# Side-chain chemistry at a nanobody interface with a Bacillales nucleotidyltransferase domain

The target is a nucleotidyltransferase domain-containing protein from Bacillales: MQAVLLFGSRAHGDFNNLSDIDLAIKAPRISDKDWLLVTEQIENELDTLLKIDLVLYEQVSEELQRQINQCYQVLYSETSL

The starting binder is a nanobody: QVQLVESGGGLVRPGGSLRLSCAASGSVSSINIMGWYRQAPGKQRELVARISSDGDIDYADSVKGRFTISRDNAKNAVYLQMNSLKPEDTAVYYCNAIVGKYHVRTYWGQGTQVTVSS

Backbone model:
Amino acid sequence: MQAVLLFGSRAHGDFNNLSDIDLAIKAPRISDKDWLLVTEQIENELDTLLKIDLVLYEQVSEELQRQINQCYQVLYSETSL
Amino acid sequence: QVQLVESGGGLVRPGGSLRLSCAASGSVSSINIMGWYRQAPGKQRELVARISSDGDIDYADSVKGRFTISRDNAKNAVYLQMNSLKPEDTAVYYCNAIVGKYHVRTYWGQGTQVTVSS
């Protein structure tokens, strides 16, 4: 897992407590099995009725990638030195 | 885009049974996981049971042996058979669905009340 990005209304600052949670995961080598496990773990860790929109960045359309790139916050990134 | 509708809640005495149903409608391409969560007043929502499209099942320890989850993939429906109900099972029960492969979206129903009381 290389990065976790927050995007959508919460990244733009135009959200409230009921807004969706939009997360993009950068993980270019993740297997489909491990990806499913990630989605289940995120669901289990969130105690909320909010809609969660979870994106595997490398596998979605270029249009969605561009939308994410326009405005996001980094929640986690791998540091390589 | 996807709507979840729960049914089957109600009032039942301790030791009784209820069967919850949840059907998904709308633009469903693939539903990976369906499940049930519950929330009692003043408490955090907790997983009760979930089932994948290929039949993998997970139960909360507090309901094992009493609750049974099942799924009808053709109807996009999930069911929870609740036996040997206890007052501690009193909660709003929410249906949940995880949809999509690489653009994964979660959906929640509006909830159905289950009350276990003398």
């Amino acid at each position: 897992m290389q990065a976790v990005l927050l995007f959508g209304s919460r990244a733009h600052g135009d959200f409230n407590n009921l807004s969706d949670i939009d997360l993009a995961i950068k993980a270019p080598r993740i297997s489909d099995k491990d990806w499913l496990l990630v989605t289940e773990q995120i669901e289990n860790e969130l105690d909320t009725l909010l809609k969660i929109d979870l994106v595997l960045y490398e596998q979605v359309s270029e249009e969605l990638q561009r939308q994410i790139n326009q405005c996001y916050q980094v929640l986690y990134s791998e540091t390589s030195l | 885009q996807v709507q979840l509708v729960e049914s089957g809640g109600g009032l039942v005495r301790p030791g009784g049974s209820l069967r919850l149903s949840c059907a998904a409608s709308g633009s469903v391409s693939s539903i990976n996981i369906m499940g049930w969560y519950r929330q009692a007043p003043g408490k955090q929502r907790e997983l009760v049971a979930r089932i994948s499209s290929d039949g993998d099942i997970d139960y909360a320890d507090s309901v094992k042996g009493r609750f049974t989850i099942s799924r009808d993939n053709a109807k996009n429906a999930v069911y929870l058979q609740m036996n040997s109900l206890k007052p501690e099972d009193t909660a709003v029960y929410y249906c949940n669905a995880i949809v999509g492969k690489y653009h994964v979206r979660t959906y929640w129903g509006q909830g159905t009340q289950v009350t276990v009381s003398s």

The site joins a target strand, Ile52 to Leu56, to a helix bearing Asp32, Trp35, Thr39, Glu40, Glu43 and Asn44. The binder's CDR3 pairs with the strand through backbone hydrogen bonds, while its framework covers target Leu49 in the connecting loop.

All structures and binding outcomes here are computed rather than measured. Numbering is sequential along each chain, and residues belong to the binder unless marked as the target's. Each round mutates the incumbent, the best design so far.

## The face against the acidic helix

Round 1 introduces R50L, and the predicted outcome is a loss of binding. Arg50 in CDR2 hydrogen-bonds to target Asn44, which a leucine side chain cannot do. The variant has no reliable pose, but removing a positive charge beside an acidic helix plausibly adds to the cost.

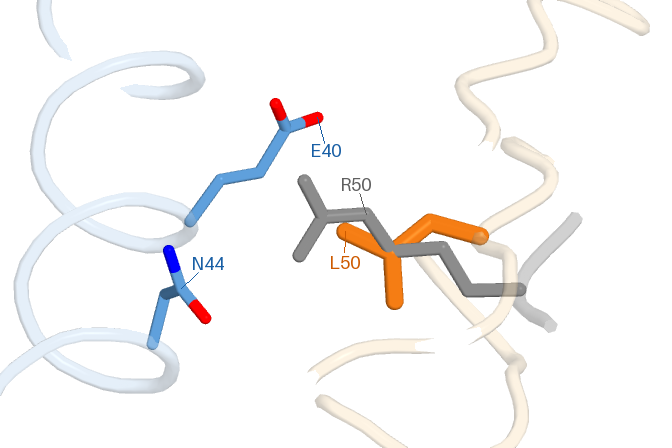
R50L near target Glu40 and Asn44, with the old side chain gray, the new one orange and target residues blue. Only one of the repeated predictions is pictured each time, with dashes for its possible hydrogen bonds; a bond that most other predictions lack is treated as absent in the text.

Swapped into the incumbent in round 2, R50S+V104Y severely impairs modelled binding. Arg50 is again removed, and a bulky ring replaces the valine lying against target Leu54. No convincing pose emerges, and the two effects cannot be separated.

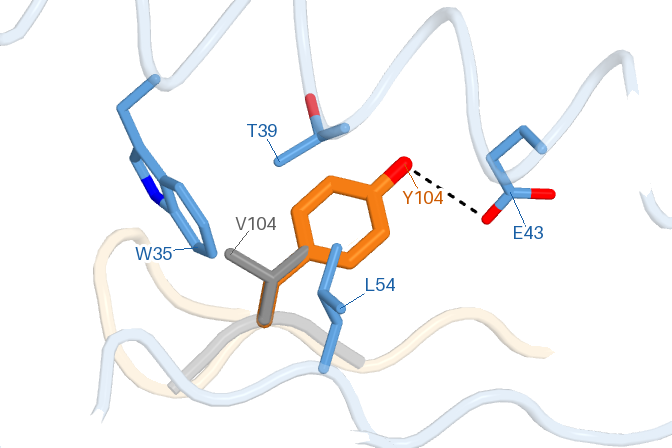
V104Y among target Trp35, Thr39, Glu43 and Leu54.

According to the prediction for round 3, N96R makes the binder no better or worse at holding the target. Asn96 has no steady partner, whereas arginine forms a salt bridge with target Glu43. The cost of immobilizing and desolvating a long side chain may cancel that gain.

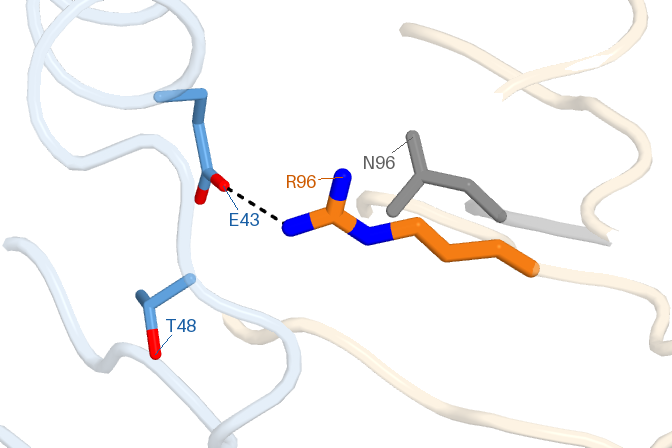
N96R beside target Glu43 and Thr48.

Round 4 brings I98L; the binder is expected to bind much as before. Both isomers rest against target Glu43, so the chemistry changes little, although Val104 loses its packing against target Leu54. The starting design remains the incumbent.

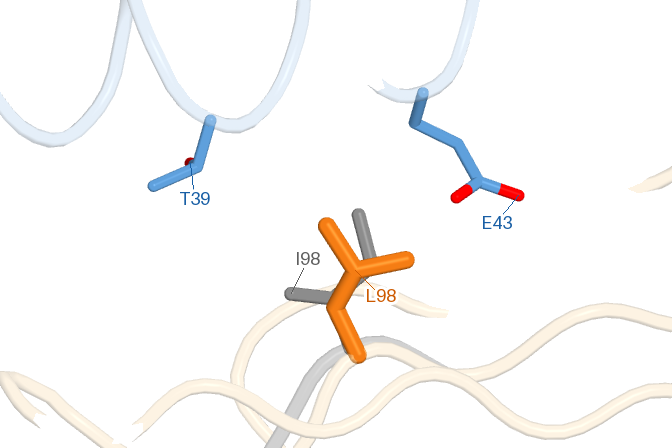
I98L beside target Thr39 and Glu43.

## CDR3 along the target strand

The computed outcome of R105A in round 5 is weaker engagement. Arg105 only grazes target Ile52 and Asp53, and the alanine variant cannot be placed reliably, so the contacts do not explain the loss.

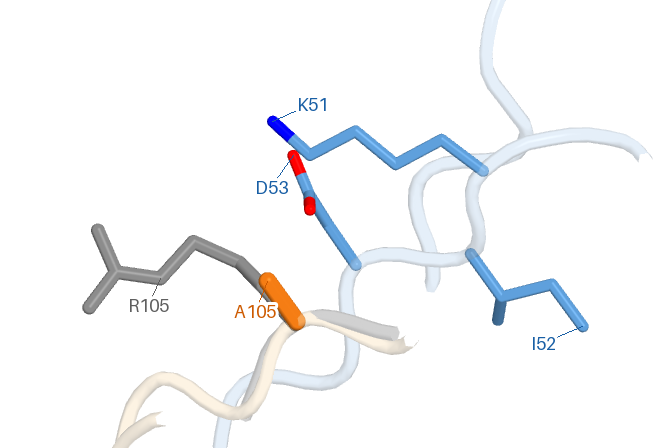
R105A opposite target Lys51, Ile52 and Asp53.

In round 6, I33Y+T106D sharply reduces predicted binding and leaves no dependable pose. Ile33 in CDR1 merely brushes target Leu36 and Glu40, while Thr106 lies against target Glu43 and pairs with the backbone of target Ile52. Aspartate may be repelled by that glutamate, though the new tyrosine could also contribute.

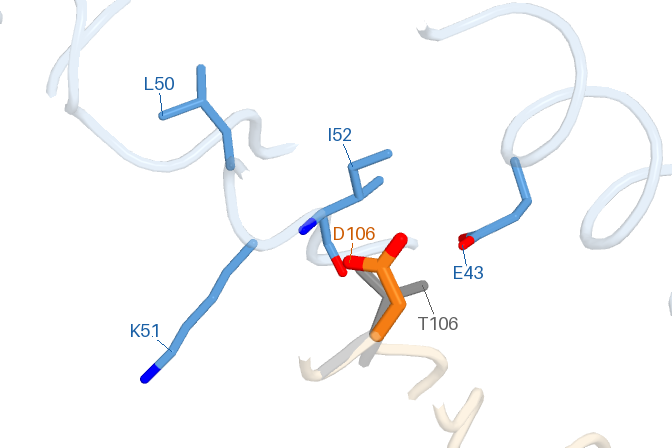
T106D laid onto the earlier design's pose, near target Glu43, Leu50, Lys51 and Ile52.

Round 7's Y102T+V104M is predicted to make the binder far worse at holding the target. Tyr102 hydrogen-bonds to target Asp32 and spreads across target Trp35, Leu56 and Gln59, a surface threonine is probably too small to cover. Methionine may also fit poorly where Val104 meets target Leu54, but without a credible pose both explanations are tentative.

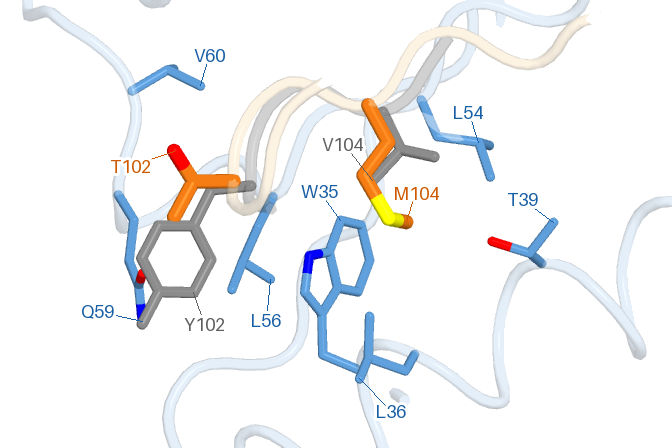
Y102T+V104M among target Trp35, Thr39, Leu54, Leu56 and Gln59.

Round 8 introduces T106I; the modelled binder now binds more readily. Isoleucine keeps the contact with target Glu43 and the backbone bond to target Ile52, and adds packing against the latter. Nearby, Tyr37 gains a hydrogen bond to target Glu43. Isoleucine shares threonine's strand-favoring β-branch, and its extra nonpolar surface probably suits the seam between helix and strand. T106I is carried forward.

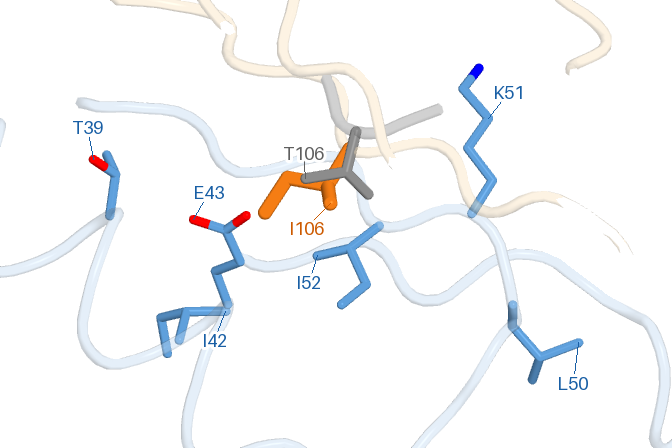
T106I among target Thr39, Ile42, Glu43 and Ile52.

The predicted result of I106Q in round 9 is a loss. Glutamine hydrogen-bonds to the backbone of target Thr39 but stops packing against target Ile52, and Arg45 loses its bonds to the backbone of target Leu46 and Thr48. The new polar contacts, including a salt bridge from Arg105 to target Asp20, apparently do not compensate.

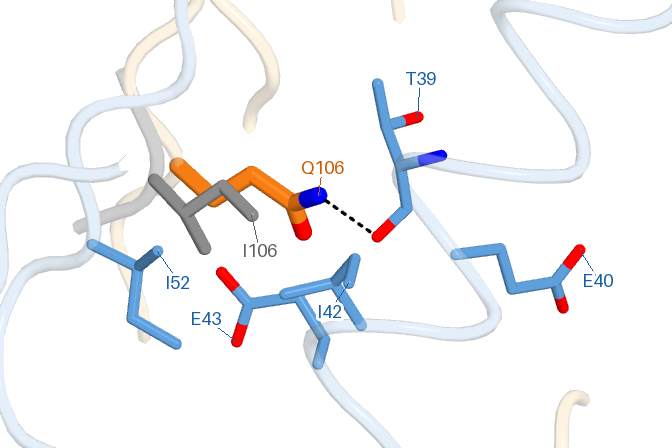
I106Q among target Thr39, Glu40, Glu43 and Ile52.

Placed in the incumbent in round 10, Y102P greatly impairs computed binding, and no trustworthy pose is found. Proline removes the ring that covers target Trp35 and Leu56 and the hydroxyl available to target Asp32. Having no backbone NH, it probably also disrupts pairing with target Leu56.

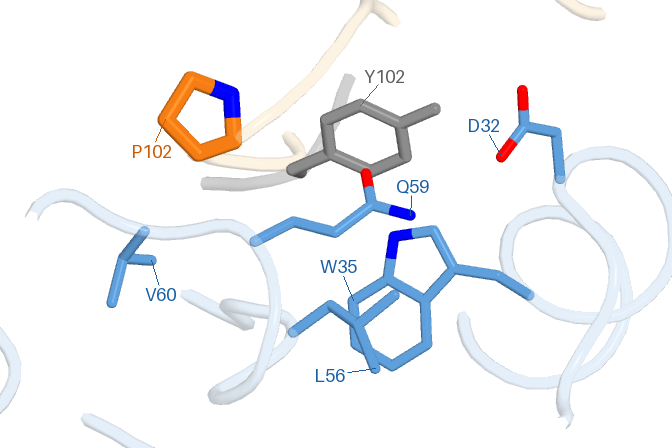
Y102P near target Asp32, Trp35, Leu56 and Gln59.

## Around target Thr39 and Glu43, and the periphery

According to the prediction for round 11, D58T+I98R makes the binder better at holding the target. Position 58 has no steady contact before or after. Where Ile98 only leans on target Glu43, arginine forms a salt bridge with it and hydrogen-bonds to target Thr39. This polar match is the likelier source of the gain, though neither mutation is tested alone. Both are kept.

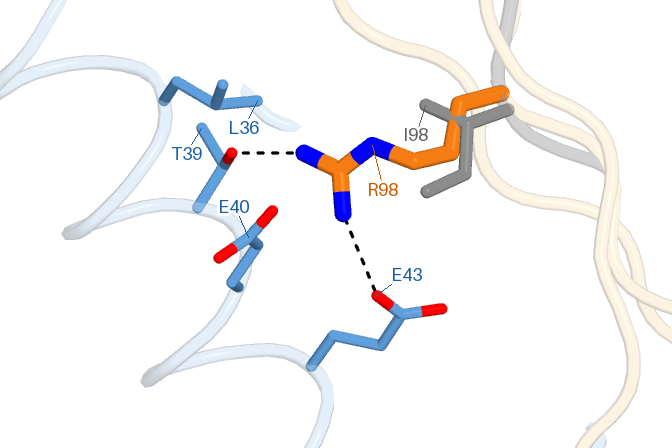
I98R facing target Leu36, Thr39, Glu40 and Glu43.

Round 12 brings T58D+I106Q; the binder is now expected to bind less readily. The restored Asp58 still has no partner, while Gln106 gives up packing against target Ile52 and Leu54, as well as the backbone bond to the former. The agreement with round 9 points toward glutamine, without excluding an effect at position 58.

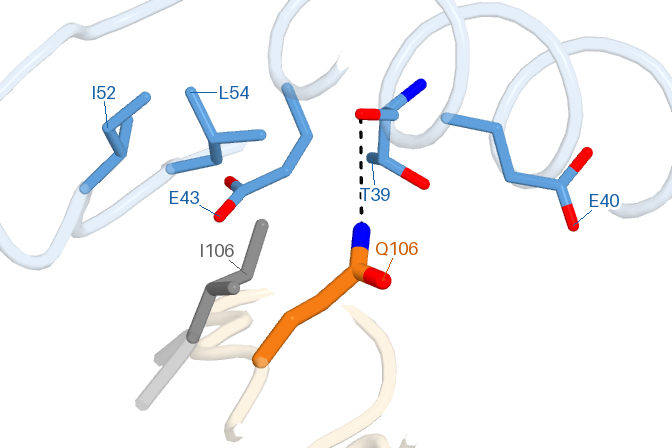
I106Q near target Thr39, Glu43, Ile52 and Leu54.

The modelled outcome of I33T+I57T in round 13 is an improvement, and both mutations join the incumbent. Ile33 scarcely reaches target Leu36, and neither Ile57 nor either threonine makes a steady contact. Elsewhere, Arg50 gains a salt bridge with target Glu43 and Tyr37 settles against target Asn44, although Ile106 loses some packing. Direct contacts do not explain the gain, which may reflect a small shift in seating.

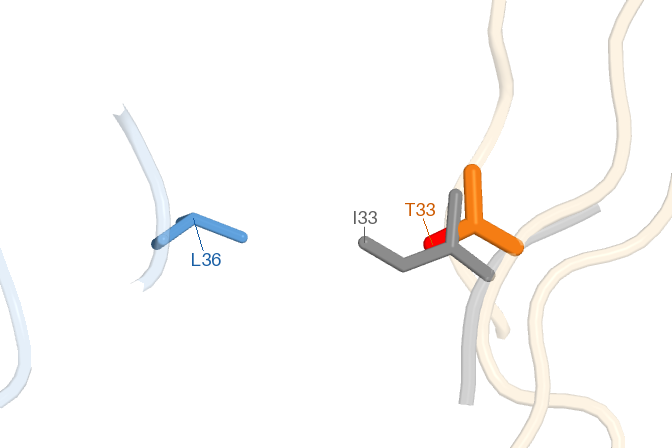
I33T beside target Leu36.

## The CDR3 tip and its flanks

Introduced in round 14, Y102I weakens predicted binding. Isoleucine preserves the backbone bond to target Leu56 and the contact with target Gln59, but loses the hydrogen bond to target Asp32 and the rest of the ring's packing. His103 also releases target Asp53. Backbone pairing alone seems insufficient at this position.

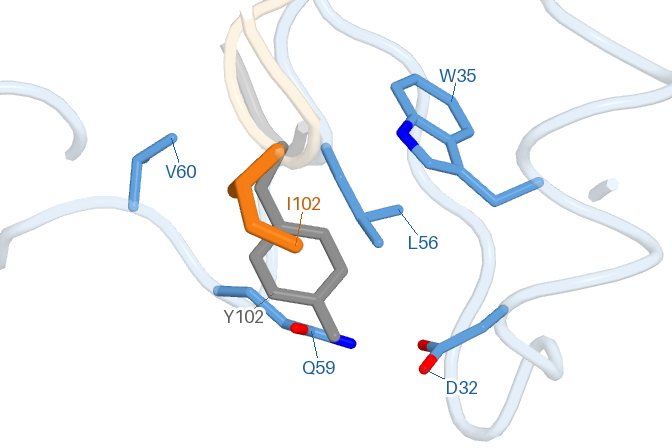
Y102I among target Asp32, Trp35, Leu56 and Gln59.

Round 15's R98N is predicted to improve the binder's hold on the target. Asparagine trades the salt bridge for a hydrogen bond to target Glu43 and still bonds to target Thr39. Asn32 now meets target Leu36, and Val104 meets target Thr39, although Tyr102 leaves target Trp35. A shorter polar side chain may satisfy the same partners while letting its neighbors approach the helix. Asn98 is carried forward.

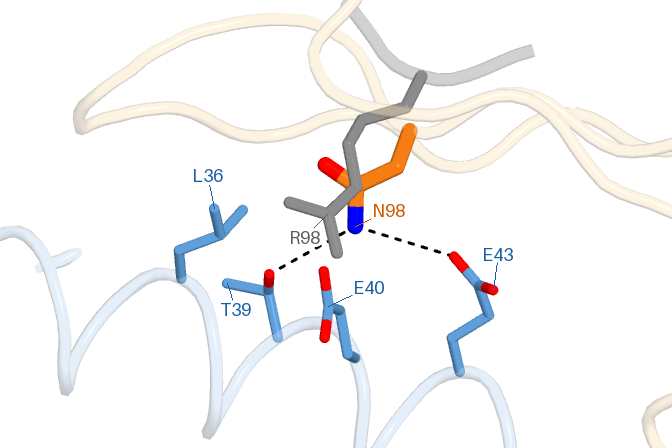
R98N facing target Leu36, Thr39, Glu40 and Glu43.

Round 16 introduces N98L+H103Y; the modelled binder now binds far less readily. Leucine touches target Thr39 and Glu43 but cannot hydrogen-bond to either. Tyrosine retains histidine's contacts with target Asp53 and Val55 and also reaches target Leu64. The lost bonds at position 98 are the more visible cost, but the larger ring may share responsibility.

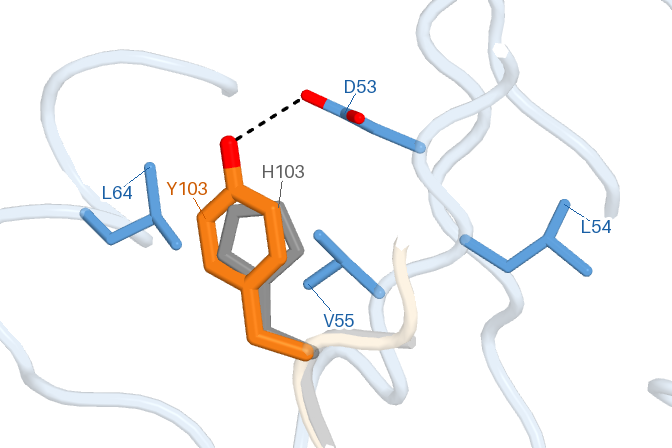
H103Y near target Asp53, Leu54, Val55 and Leu64.

The computed outcome of V104I in round 17 is essentially no change, so valine stays. Isoleucine keeps the contacts with target Trp35 and Thr39 and the backbone bond to target Leu54, against which it now also packs. Asn98 meanwhile loses its bond to target Glu43, so gains and losses may balance.

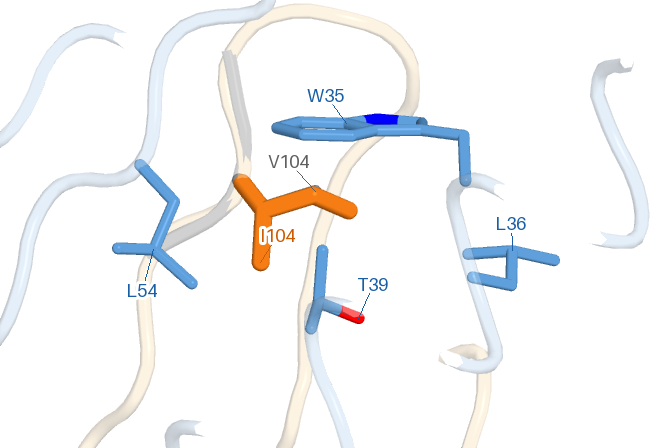
V104I among target Trp35, Leu36, Thr39 and Leu54.

Swapped into the incumbent in round 18, N98R+K101L impairs predicted binding. Arginine recovers its salt bridge with target Glu43, but Asn32 and Val104 lose the helix contacts gained in round 15. Leu101 keeps the backbone hydrogen bond to target Trp35 while forfeiting lysine's salt bridge with target Asp32. Since arginine is already less favored than asparagine, the cost of K101L itself is uncertain.

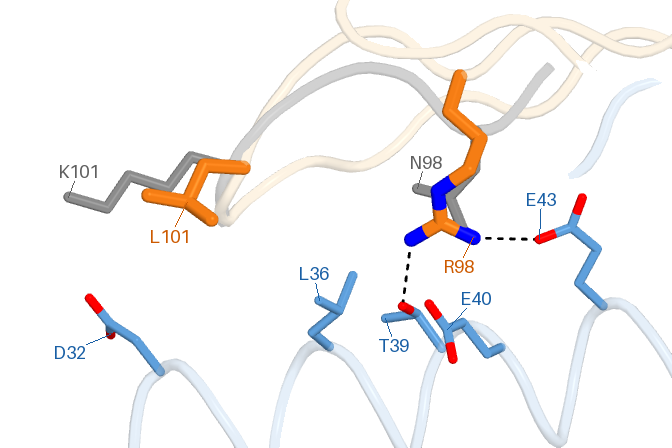
N98R+K101L along target Asp32, Leu36, Thr39, Glu40 and Glu43.

According to the prediction for round 19, N32Y+H103G makes the binder much worse at holding the target. Tyr32 only skims target Leu36, where asparagine packs, and glycine loses histidine's hydrogen bond to target Asp53 and most of its contact with target Val55. Glycine may also loosen the paired strand, though the two mutations are not separated.

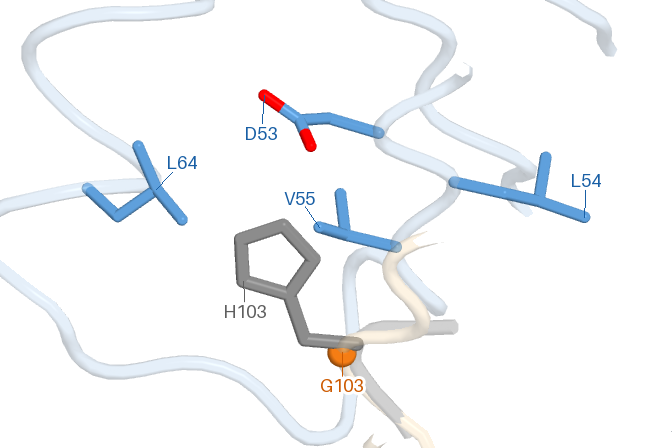
H103G near target Asp53, Leu54, Val55 and Leu64.

## What the target asks of a binder

The best design is the incumbent from round 15, which carries I33T+I57T+D58T+I98N+T106I and is predicted to bind far better than the start, through a confidently modelled interface.

Its sequence is: QVQLVESGGGLVRPGGSLRLSCAASGSVSSINTMGWYRQAPGKQRELVARISSDGDTTYADSVKGRFTISRDNAKNAVYLQMNSLKPEDTAVYYCNANVGKYHVRIYWGQGTQVTVSS

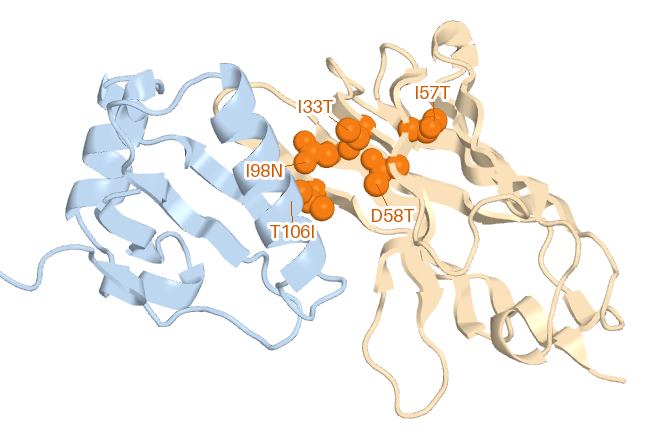
The whole final complex, with the target pale blue, the binder pale orange and side chains that differ from the start as orange spheres.

The predictions favor a CDR3 whose backbone at positions 102, 104 and 106 pairs with target Leu56, Leu54 and Ile52, respectively. Along this strand they prefer tyrosine at 102, combining broad packing with a bond to target Asp32, either valine or isoleucine at 104, and isoleucine at 106. Lys101 and His103 complement target Asp32 and Asp53, although their support comes only from paired mutations. Arg105 is preferred to alanine for reasons the contacts leave unclear.

Against the acidic helix, the predictions favor hydrogen-bond donors, notably a compact asparagine at 98 for target Thr39 and Glu43, and arginine at 50 for target Glu40 and Glu43. The framework adds contacts from Tyr37, Arg45, Tyr94 and Trp108, none of which is varied, while threonines are accommodated at the peripheral positions 33, 57 and 58.

The changes to avoid, on predicted binding, are loss of the ring at 102, especially to proline, glutamine at 106, and removal of Arg50 or Arg105. Paired mutations also caution against aspartate at 106, tyrosine or methionine at 104, and glycine or tyrosine at 103. An added salt bridge does not guarantee a predicted gain, and a short polar side chain that reaches the same partners can serve better.